Interviewer: The target is a deazaflavin-dependent oxidoreductase from Actinomycetes: MAIAEDLDRATDSQWDWVAEHTRTYLGSGGTEGHENNGVRTLVLATTGRRTGTPRRTCLIYGTSGDEYVVVASKGGSEQDPAWFMNLEADPGVGVQVGTRRFTARARVASSAERPALWAQMVDIFPLYDDYAQKTDREIPIVLLTPLGGPR

The starting binder is a nanobody: DVQLVESGGGLVQPGGSLRLSCAASGRGVELFAMGWFRQAPGKEREFIGAIESITMKAYYAVSEKGRFTISRDNSKNTLYLQMNSLRPEDTAVYYCAATTVYGDRSDPGSYDYWGQGTLVTVSS

Predicted complex (target, then binder):
């Protein structure tokens, strides 16, 4: 449950530019990397489902009430991203949004709420619609609910 | 719907300089990683360097350090390649490429979109 404390030492994404973005984000204490061209990102730490060790990545996000919304698109791949499979196994995640760091609980959006959340995320990043056309899987949307009140 | 158009190629003397441009258009291109490759006749495409759109950090092939500079103007969605101290072995078609994130930055297969290329000829 203390996964948020592990953000600085979590293993980076295997994709070089995601890893570099995450290091800039965390290395600046969240004053860099949070927003570029009107698009906001968060750092997410999950527990590796095979290793049990913390893994981190950086994702575009939206908001729904007090929750943060992320999309498990993996660029339209037929496979879910590793971070999604990790949080399905252990929904306790660490999050940094800008300068704020907190623990959250992850859940997959229900069928009832997904259409509105998808529309919001496409408005933020239109390529999600293009990614959906590349794959037969329904791309999951994940909500991150802060635990203990984010600052 | 994404298009990349290179320009600025031409004939240049050894030791000279050229600046190539790649105008990007299409939905969401401001968030793409973009890079430069080149291909001499009979050779495979060679990675020159790439730039991440969110952080604006540039990554270069080790062999191109010091002579070439990549920069990007996000307000114009234009990628630049400044080439200095040009040599005859730099003669090639230069390609702009773009991708949405995943893959090995130096691998041409990691890039979803390509320009038509612009020819640079370095001849004494």
């Amino acid at each position: 449950m203390a996964i948020a404390e592990d953000l600085d030492r979590a293993t980076d994404s295997q994709w070089d530019w995601v890893a570099e973005h995450t290091r800039t984000y965390l290395g600046s204490g969240g004053t860099e990397g949070h927003e570029n061209n009107g698009v906001r990102t968060l750092v997410l730490a999950t527990t590796g489902r095979r290793t049990g060790t913390p893994r981190r990545t950086c994702l575009i996000y939206g908001t729904s009430g007090d929750e943060y919304v992320v999309v498990a698109s993996k660029g339209g791949s037929e496979q879910d991203p590793a971070w999604f499979m990790n949080l399905e196994a252990d929904p306790g995640v660490g999050v940094q949004v800008g300068t704020r760091r907190f623990t959250a609980r992850a859940r997959v959006a229900s069928s009832a709420e997904r259409p509105a959340l998808w529309a919001q995320m496409v408005d933020i990043f239109p390529l999600y619609d293009d990614y959906a056309q590349k794959t037969d899987r329904e791309i999951p949307i994940v909500l991150l609910t802060p635990l203990g009140g984010p600052r | 719907d994404v298009q990349l158009v290179e320009s600025g190629g031409g004939l240049v003397q050894p030791g000279g300089s050229l600046r190539l441009s790649c105008a990007a258009s299409g939905r969401g291109v401001e968030l793409f990683a973009m890079g430069w490759f080149r291909q001499a006749p009979g050779k495979e495409r060679e990675f020159i360097g790439a730039i991440e759109s969110i952080t604006m950090k540039a990554y270069y092939a080790v062999s191109e350090k010091g002579r070439f500079t990549i920069s990007r103007d996000n307000s114009k969605n234009t990628l630049y390649l400044q080439m200095n101290s040009l040599r005859p072995e730099d003669t090639a078609v230069y390609y702009c490429a773009a991708t949405t994130v995943y893959g090995d930055r130096s691998d041409p297969g990691s890039y979803d979109y390509w320009g038509q290329g612009t020819l640079v000829t370095v001849s004494s």

Where do they meet?

Designer: The nanobody's three binding loops cover a patch around the target's Trp17. CDR1 lies against target residues Phe125 to Leu127, CDR2 against Trp17, His21 and Asn36, and CDR3 against Trp15 to Trp17 and Tyr131. Numbering is sequential along each chain and follows no antibody scheme. All structures and binding effects here are computed predictions, not laboratory measurements.

Interviewer: What does lysine in place of Thr100 do?

Designer: This CDR3 threonine rests on the target's Tyr131 and hydrogen-bonds to it. The mutant is predicted to bind worse. It has no reliable modelled pose, so losing that bond is only a possible cause.

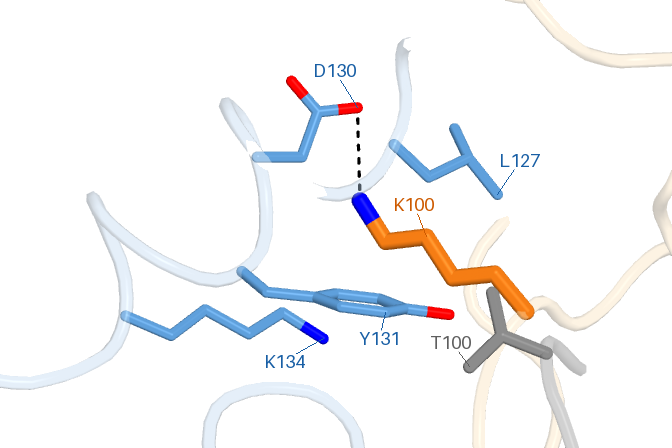
Lysine (orange) in place of Thr100 (gray), with target residues Leu127, Asp130, Tyr131 and Lys134 in blue. Dashes in these pictures mark polar contacts in a single prediction; the discussion ignores those that don't recur across predictions.

Interviewer: And that lysine together with valine in place of Arg105?

Designer: Arg105, also in CDR3, lies against the target's Asp16 and Trp17. The pair comes out behind the parent sequence in the prediction. Its contacts are uncertain, but valine may be too short to replace arginine.

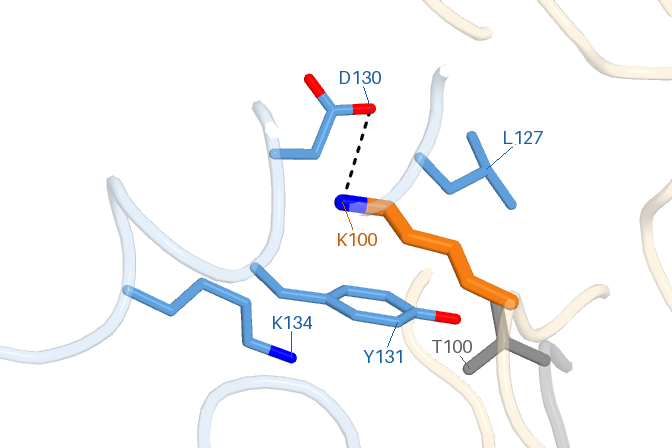
Lysine in place of Thr100, near the target's Asp130 and Tyr131.

Interviewer: What about leucine in place of Ser53 and methionine in place of Val101?

Designer: Ser53 in CDR2 makes a backbone hydrogen bond with the target's Asn36, and Val101 touches the target's Trp17. Predicted affinity is lower. Either larger side chain might crowd the interface.

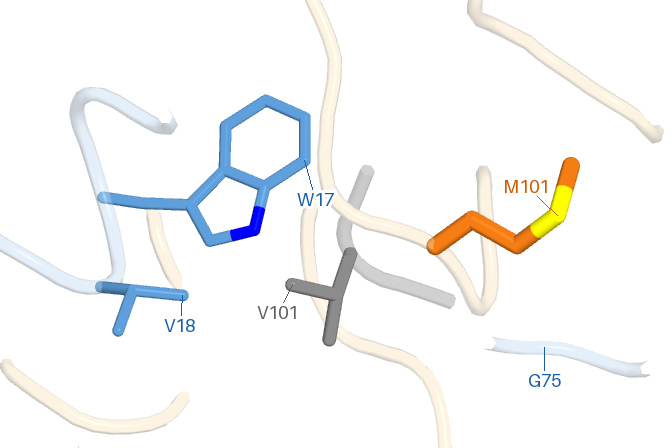
Methionine in place of Val101, overlaid on the parent pose beside target residues Trp17, Val18 and Gly75.

Interviewer: Suppose lysine in place of Thr100 comes with serine in place of Asp104?

Designer: Thr100 has its bond to the target's Tyr131, while Asp104 has no stable contact. This mutant is predicted to bind better and becomes the parent sequence. Lys100 forms a salt bridge with the target's Asp130 and keeps hold of Tyr131, and Ser104 hydrogen-bonds to the target's Asp16, though CDR1 loses some contacts. Since lysine alone falls behind, serine makes the difference, perhaps by removing a negative charge beside Asp16.

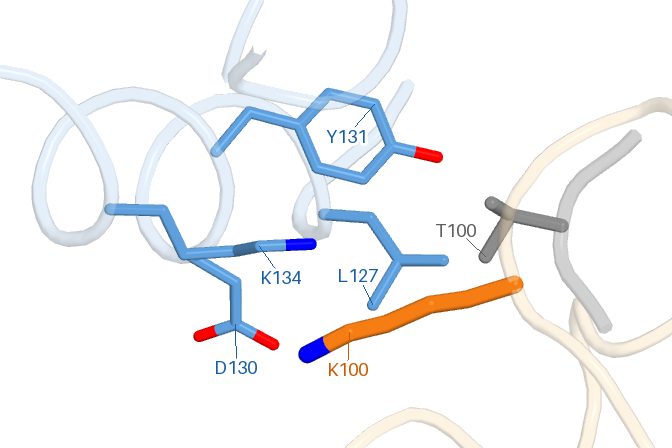
Lysine in place of Thr100, with the target's Leu127, Asp130 and Tyr131.

Interviewer: How does arginine in place of Tyr59 fare?

Designer: This CDR2 tyrosine leans on the target's Trp17 and Glu20. Predicted affinity is far lower. Although a nearby glutamate might seem to invite arginine, the aromatic ring probably matters more.

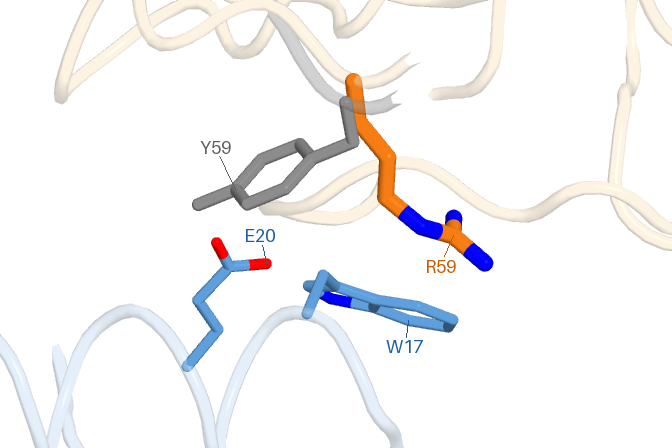
Arginine in place of Tyr59, beside the target's Trp17 and Glu20.

Interviewer: And valine in place of Met56, with serine in place of Arg105?

Designer: Met56 only grazes the target's Asn37, whereas Arg105 now forms a salt bridge with the target's Asp16 and covers Trp17. The pair is expected to reduce affinity. The lost charge is a plausible cause, though the mutations are not separated here.

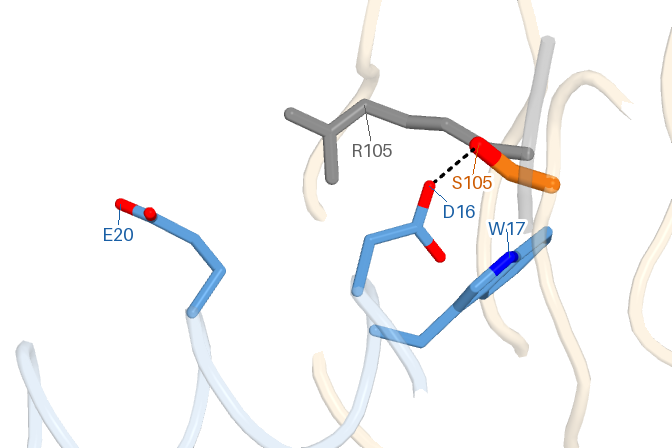
Serine in place of Arg105, near the target's Asp16, Trp17 and Glu20.

Interviewer: In CDR1, what about lysine in place of Gly28 and methionine in place of Leu31?

Designer: Gly28 brushes the target's Leu127, and Leu31 sits against both that residue and Phe125. The mutant comes out far behind in the prediction. The loop may need glycine's flexibility or leucine's shape, but no dependable structure says which.

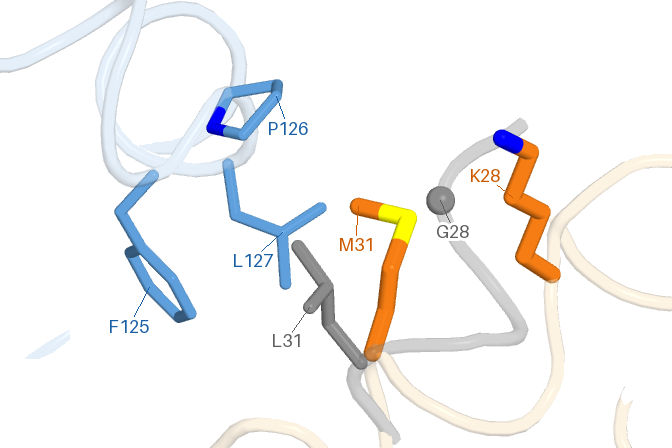
Lysine in place of Gly28 and methionine in place of Leu31, overlaid on the parent pose by target residues Phe125 to Leu127.

Interviewer: What follows from phenylalanine in place of Ala33 and asparagine in place of Met56?

Designer: Ala33 touches the target's Trp17, and Met56 skims its Asn37. This mutant is predicted to bind worse. A rigid ring may be too bulky beside the tryptophan.

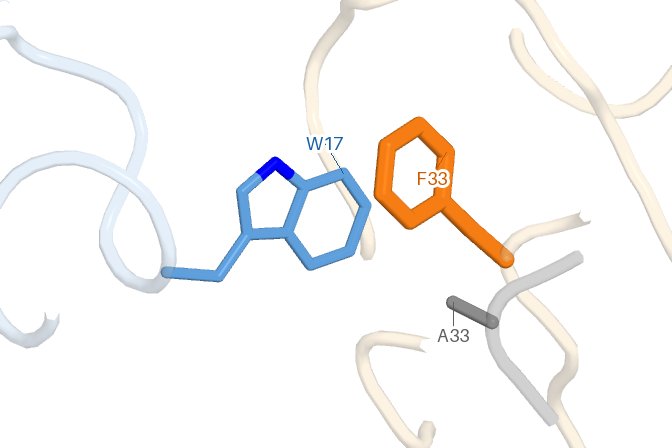
Phenylalanine in place of Ala33, beside the target's Trp17.

Interviewer: And glycine in place of Ala50, with glutamine in place of Thr55?

Designer: These CDR2 residues contact the target's Trp17 and His21, respectively. Predicted affinity is lower. Removing alanine's methyl group or replacing the compact threonine could each loosen the fit.

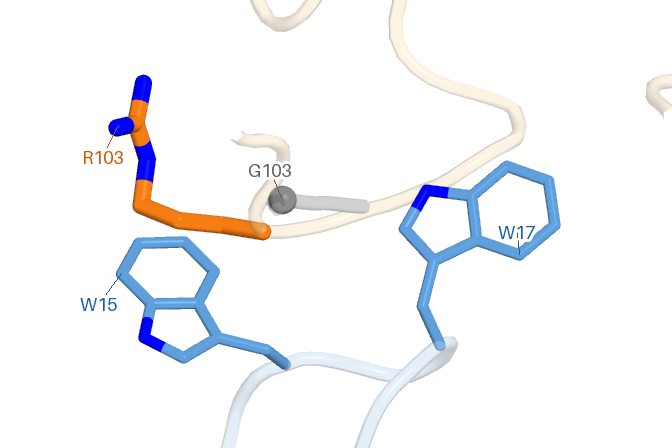
Arginine in place of Gly103, overlaid on the parent pose by the target's Trp15 and Trp17.

Interviewer: Separately from that pair, what does arginine in place of Gly103 do?

Designer: Gly103 lightly touches target residues Trp15 to Trp17. Arginine is expected to reduce affinity sharply, possibly because this turn has no room for a large side chain. The predicted loss for the pair at positions 50 and 55 is smaller.

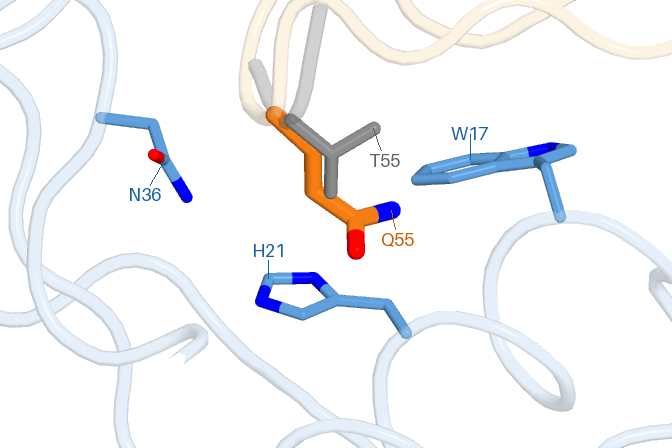
Glutamine in place of Thr55, near the target's Trp17, His21 and Asn36.

Interviewer: What about tyrosine in place of Lys100 and arginine in place of Ser104?

Designer: The old residues bond to the target's Asp130, Tyr131 and Asp16. Predicted affinity is about the same, so the parent sequence stays. Tyr100 settles against the target's Ile60 and Phe125, while Arg104 hardly reaches the target. New hydrophobic contact may offset the lost polar bonds.

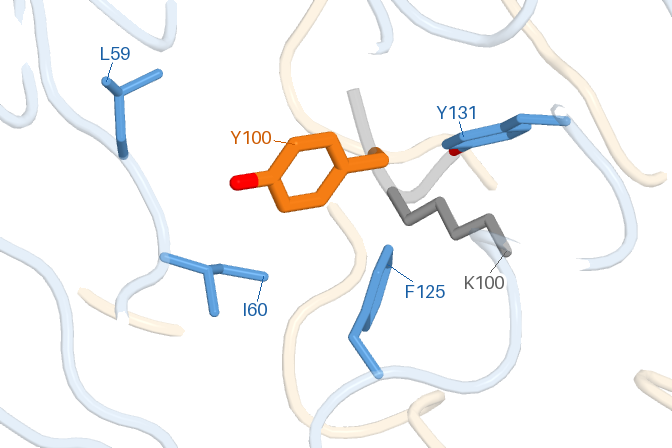
Tyrosine in place of Lys100, with the parent overlaid on the mutant pose near target residues Ile60, Phe125 and Tyr131.

Interviewer: And phenylalanine in place of Glu30, with glycine in place of Thr55?

Designer: Glu30 grazes the target's Asn37, and Thr55 rests on its His21. The mutant is predicted to bind much worse. No trustworthy pose shows why.

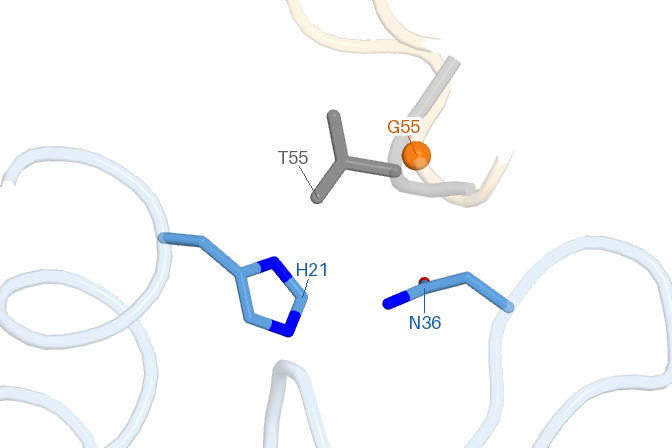
Glycine in place of Thr55, near the target's His21 and Asn36.

Interviewer: What does glycine in place of Thr55 do alone?

Designer: It removes the side chain that meets the target's His21. Predicted affinity is lower, probably through lost packing. The drop is smaller than for the pair, suggesting that Phe30 adds its own cost.

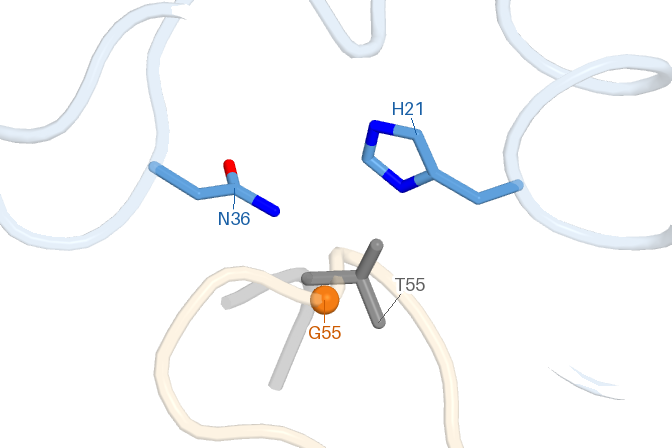
Glycine in place of Thr55, with target residues His21 and Asn36.

Interviewer: How about leucine in place of Phe32?

Designer: This CDR1 ring lies on the target's Leu127. The mutant comes out far ahead in the prediction and becomes the parent sequence. Leu32 itself only brushes the target, but the nanobody's Glu30 now meets the target's Pro126 and Leu127, and Ile54 in CDR2 meets the target's Phe125. Some other contacts disappear. The smaller side chain may let neighboring loops seat better.

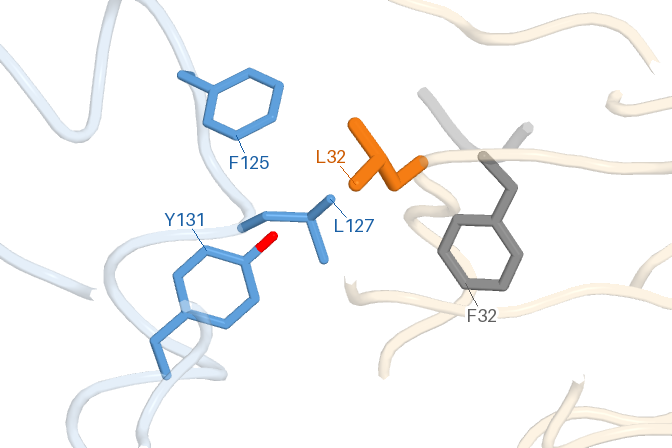
Leucine in place of Phe32, beside the target's Phe125, Leu127 and Tyr131.

Interviewer: And serine in place of Arg105, by itself?

Designer: Arg105 now forms salt bridges with the target's Asp16 and Glu20 while lying on Trp17. Predicted affinity is far lower, most likely because serine supplies neither the charge nor the reach.

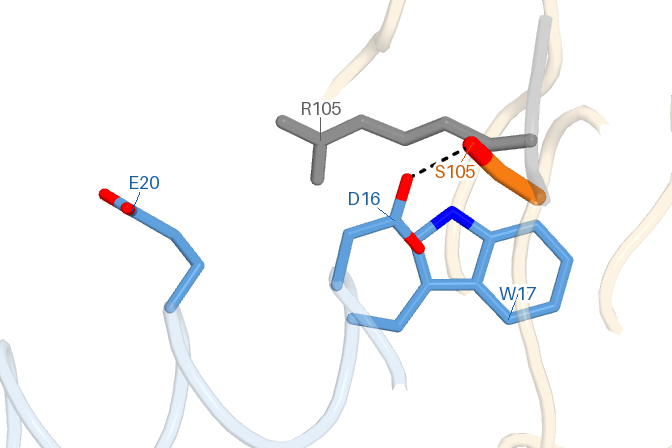
Serine in place of Arg105, with target residues Asp16, Trp17 and Glu20.

Interviewer: What about glycine in place of Thr55 plus proline in place of Arg105?

Designer: Thr55 contacts the target's His21, and Arg105 the same acidic pair. The mutant is predicted to bind far worse. Both sets of contacts are presumably lost, and proline may also distort CDR3.

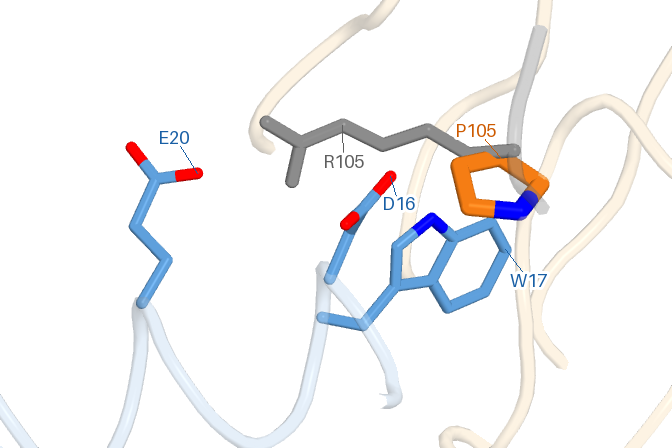
Proline in place of Arg105, near the target's Asp16, Trp17 and Glu20.

Interviewer: And isoleucine in place of Ala33, with asparagine in place of Met56?

Designer: In this parent sequence, Ala33 scarcely reaches the target's Trp17, and Met56 rests on its Asn37. The pair is expected to enhance affinity, and both mutations are kept. Ile33 fits against Trp17, while Asn56 just grazes the target's Asn36. Isoleucine may fill a space too tight for phenylalanine, but those mutants have different parents, and neither mutation appears alone.

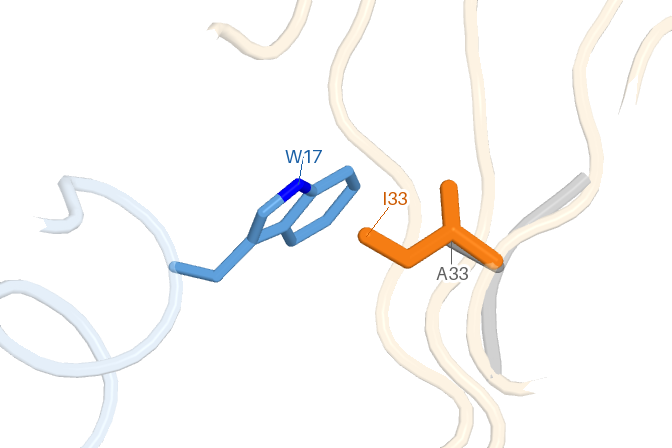
Isoleucine in place of Ala33, beside the target's Trp17.

Interviewer: Which design leads overall?

Designer: The one carrying Leu32, Ile33, Asn56, Lys100 and Ser104, which is predicted to bind far better than the start: DVQLVESGGGLVQPGGSLRLSCAASGRGVELLIMGWFRQAPGKEREFIGAIESITNKAYYAVSEKGRFTISRDNSKNTLYLQMNSLRPEDTAVYYCAATKVYGSRSDPGSYDYWGQGTLVTVSS

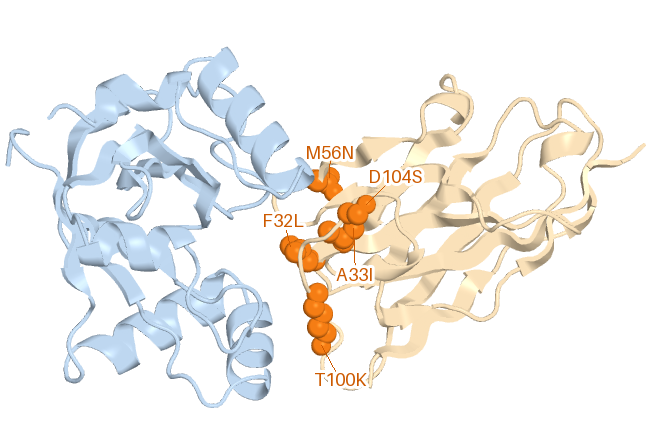
The final complex, with the target pale blue, the nanobody pale orange and the changed side chains as orange spheres.

Interviewer: What does this target want from a binder?

Designer: The predictions favor enclosing the target's Trp17 with aliphatic side chains at nanobody positions 33 and 50 and aromatic ones at 59 and 102. They favor arginine at 105 for the target's Asp16 and Glu20, with neutral serine at 104. Position 100 can then hold lysine for the target's Asp130, though tyrosine paired with Arg104 does about as well. Leucine is preferred to phenylalanine at 32, threonine at 55 suits the target's His21, and isoleucine at 54 covers its Ile60 and Phe125.

They disfavor removing the nanobody's Arg105, putting arginine at 59 or 103, and trimming 55 to glycine. Less certainly, they also argue against phenylalanine at 30 or 33.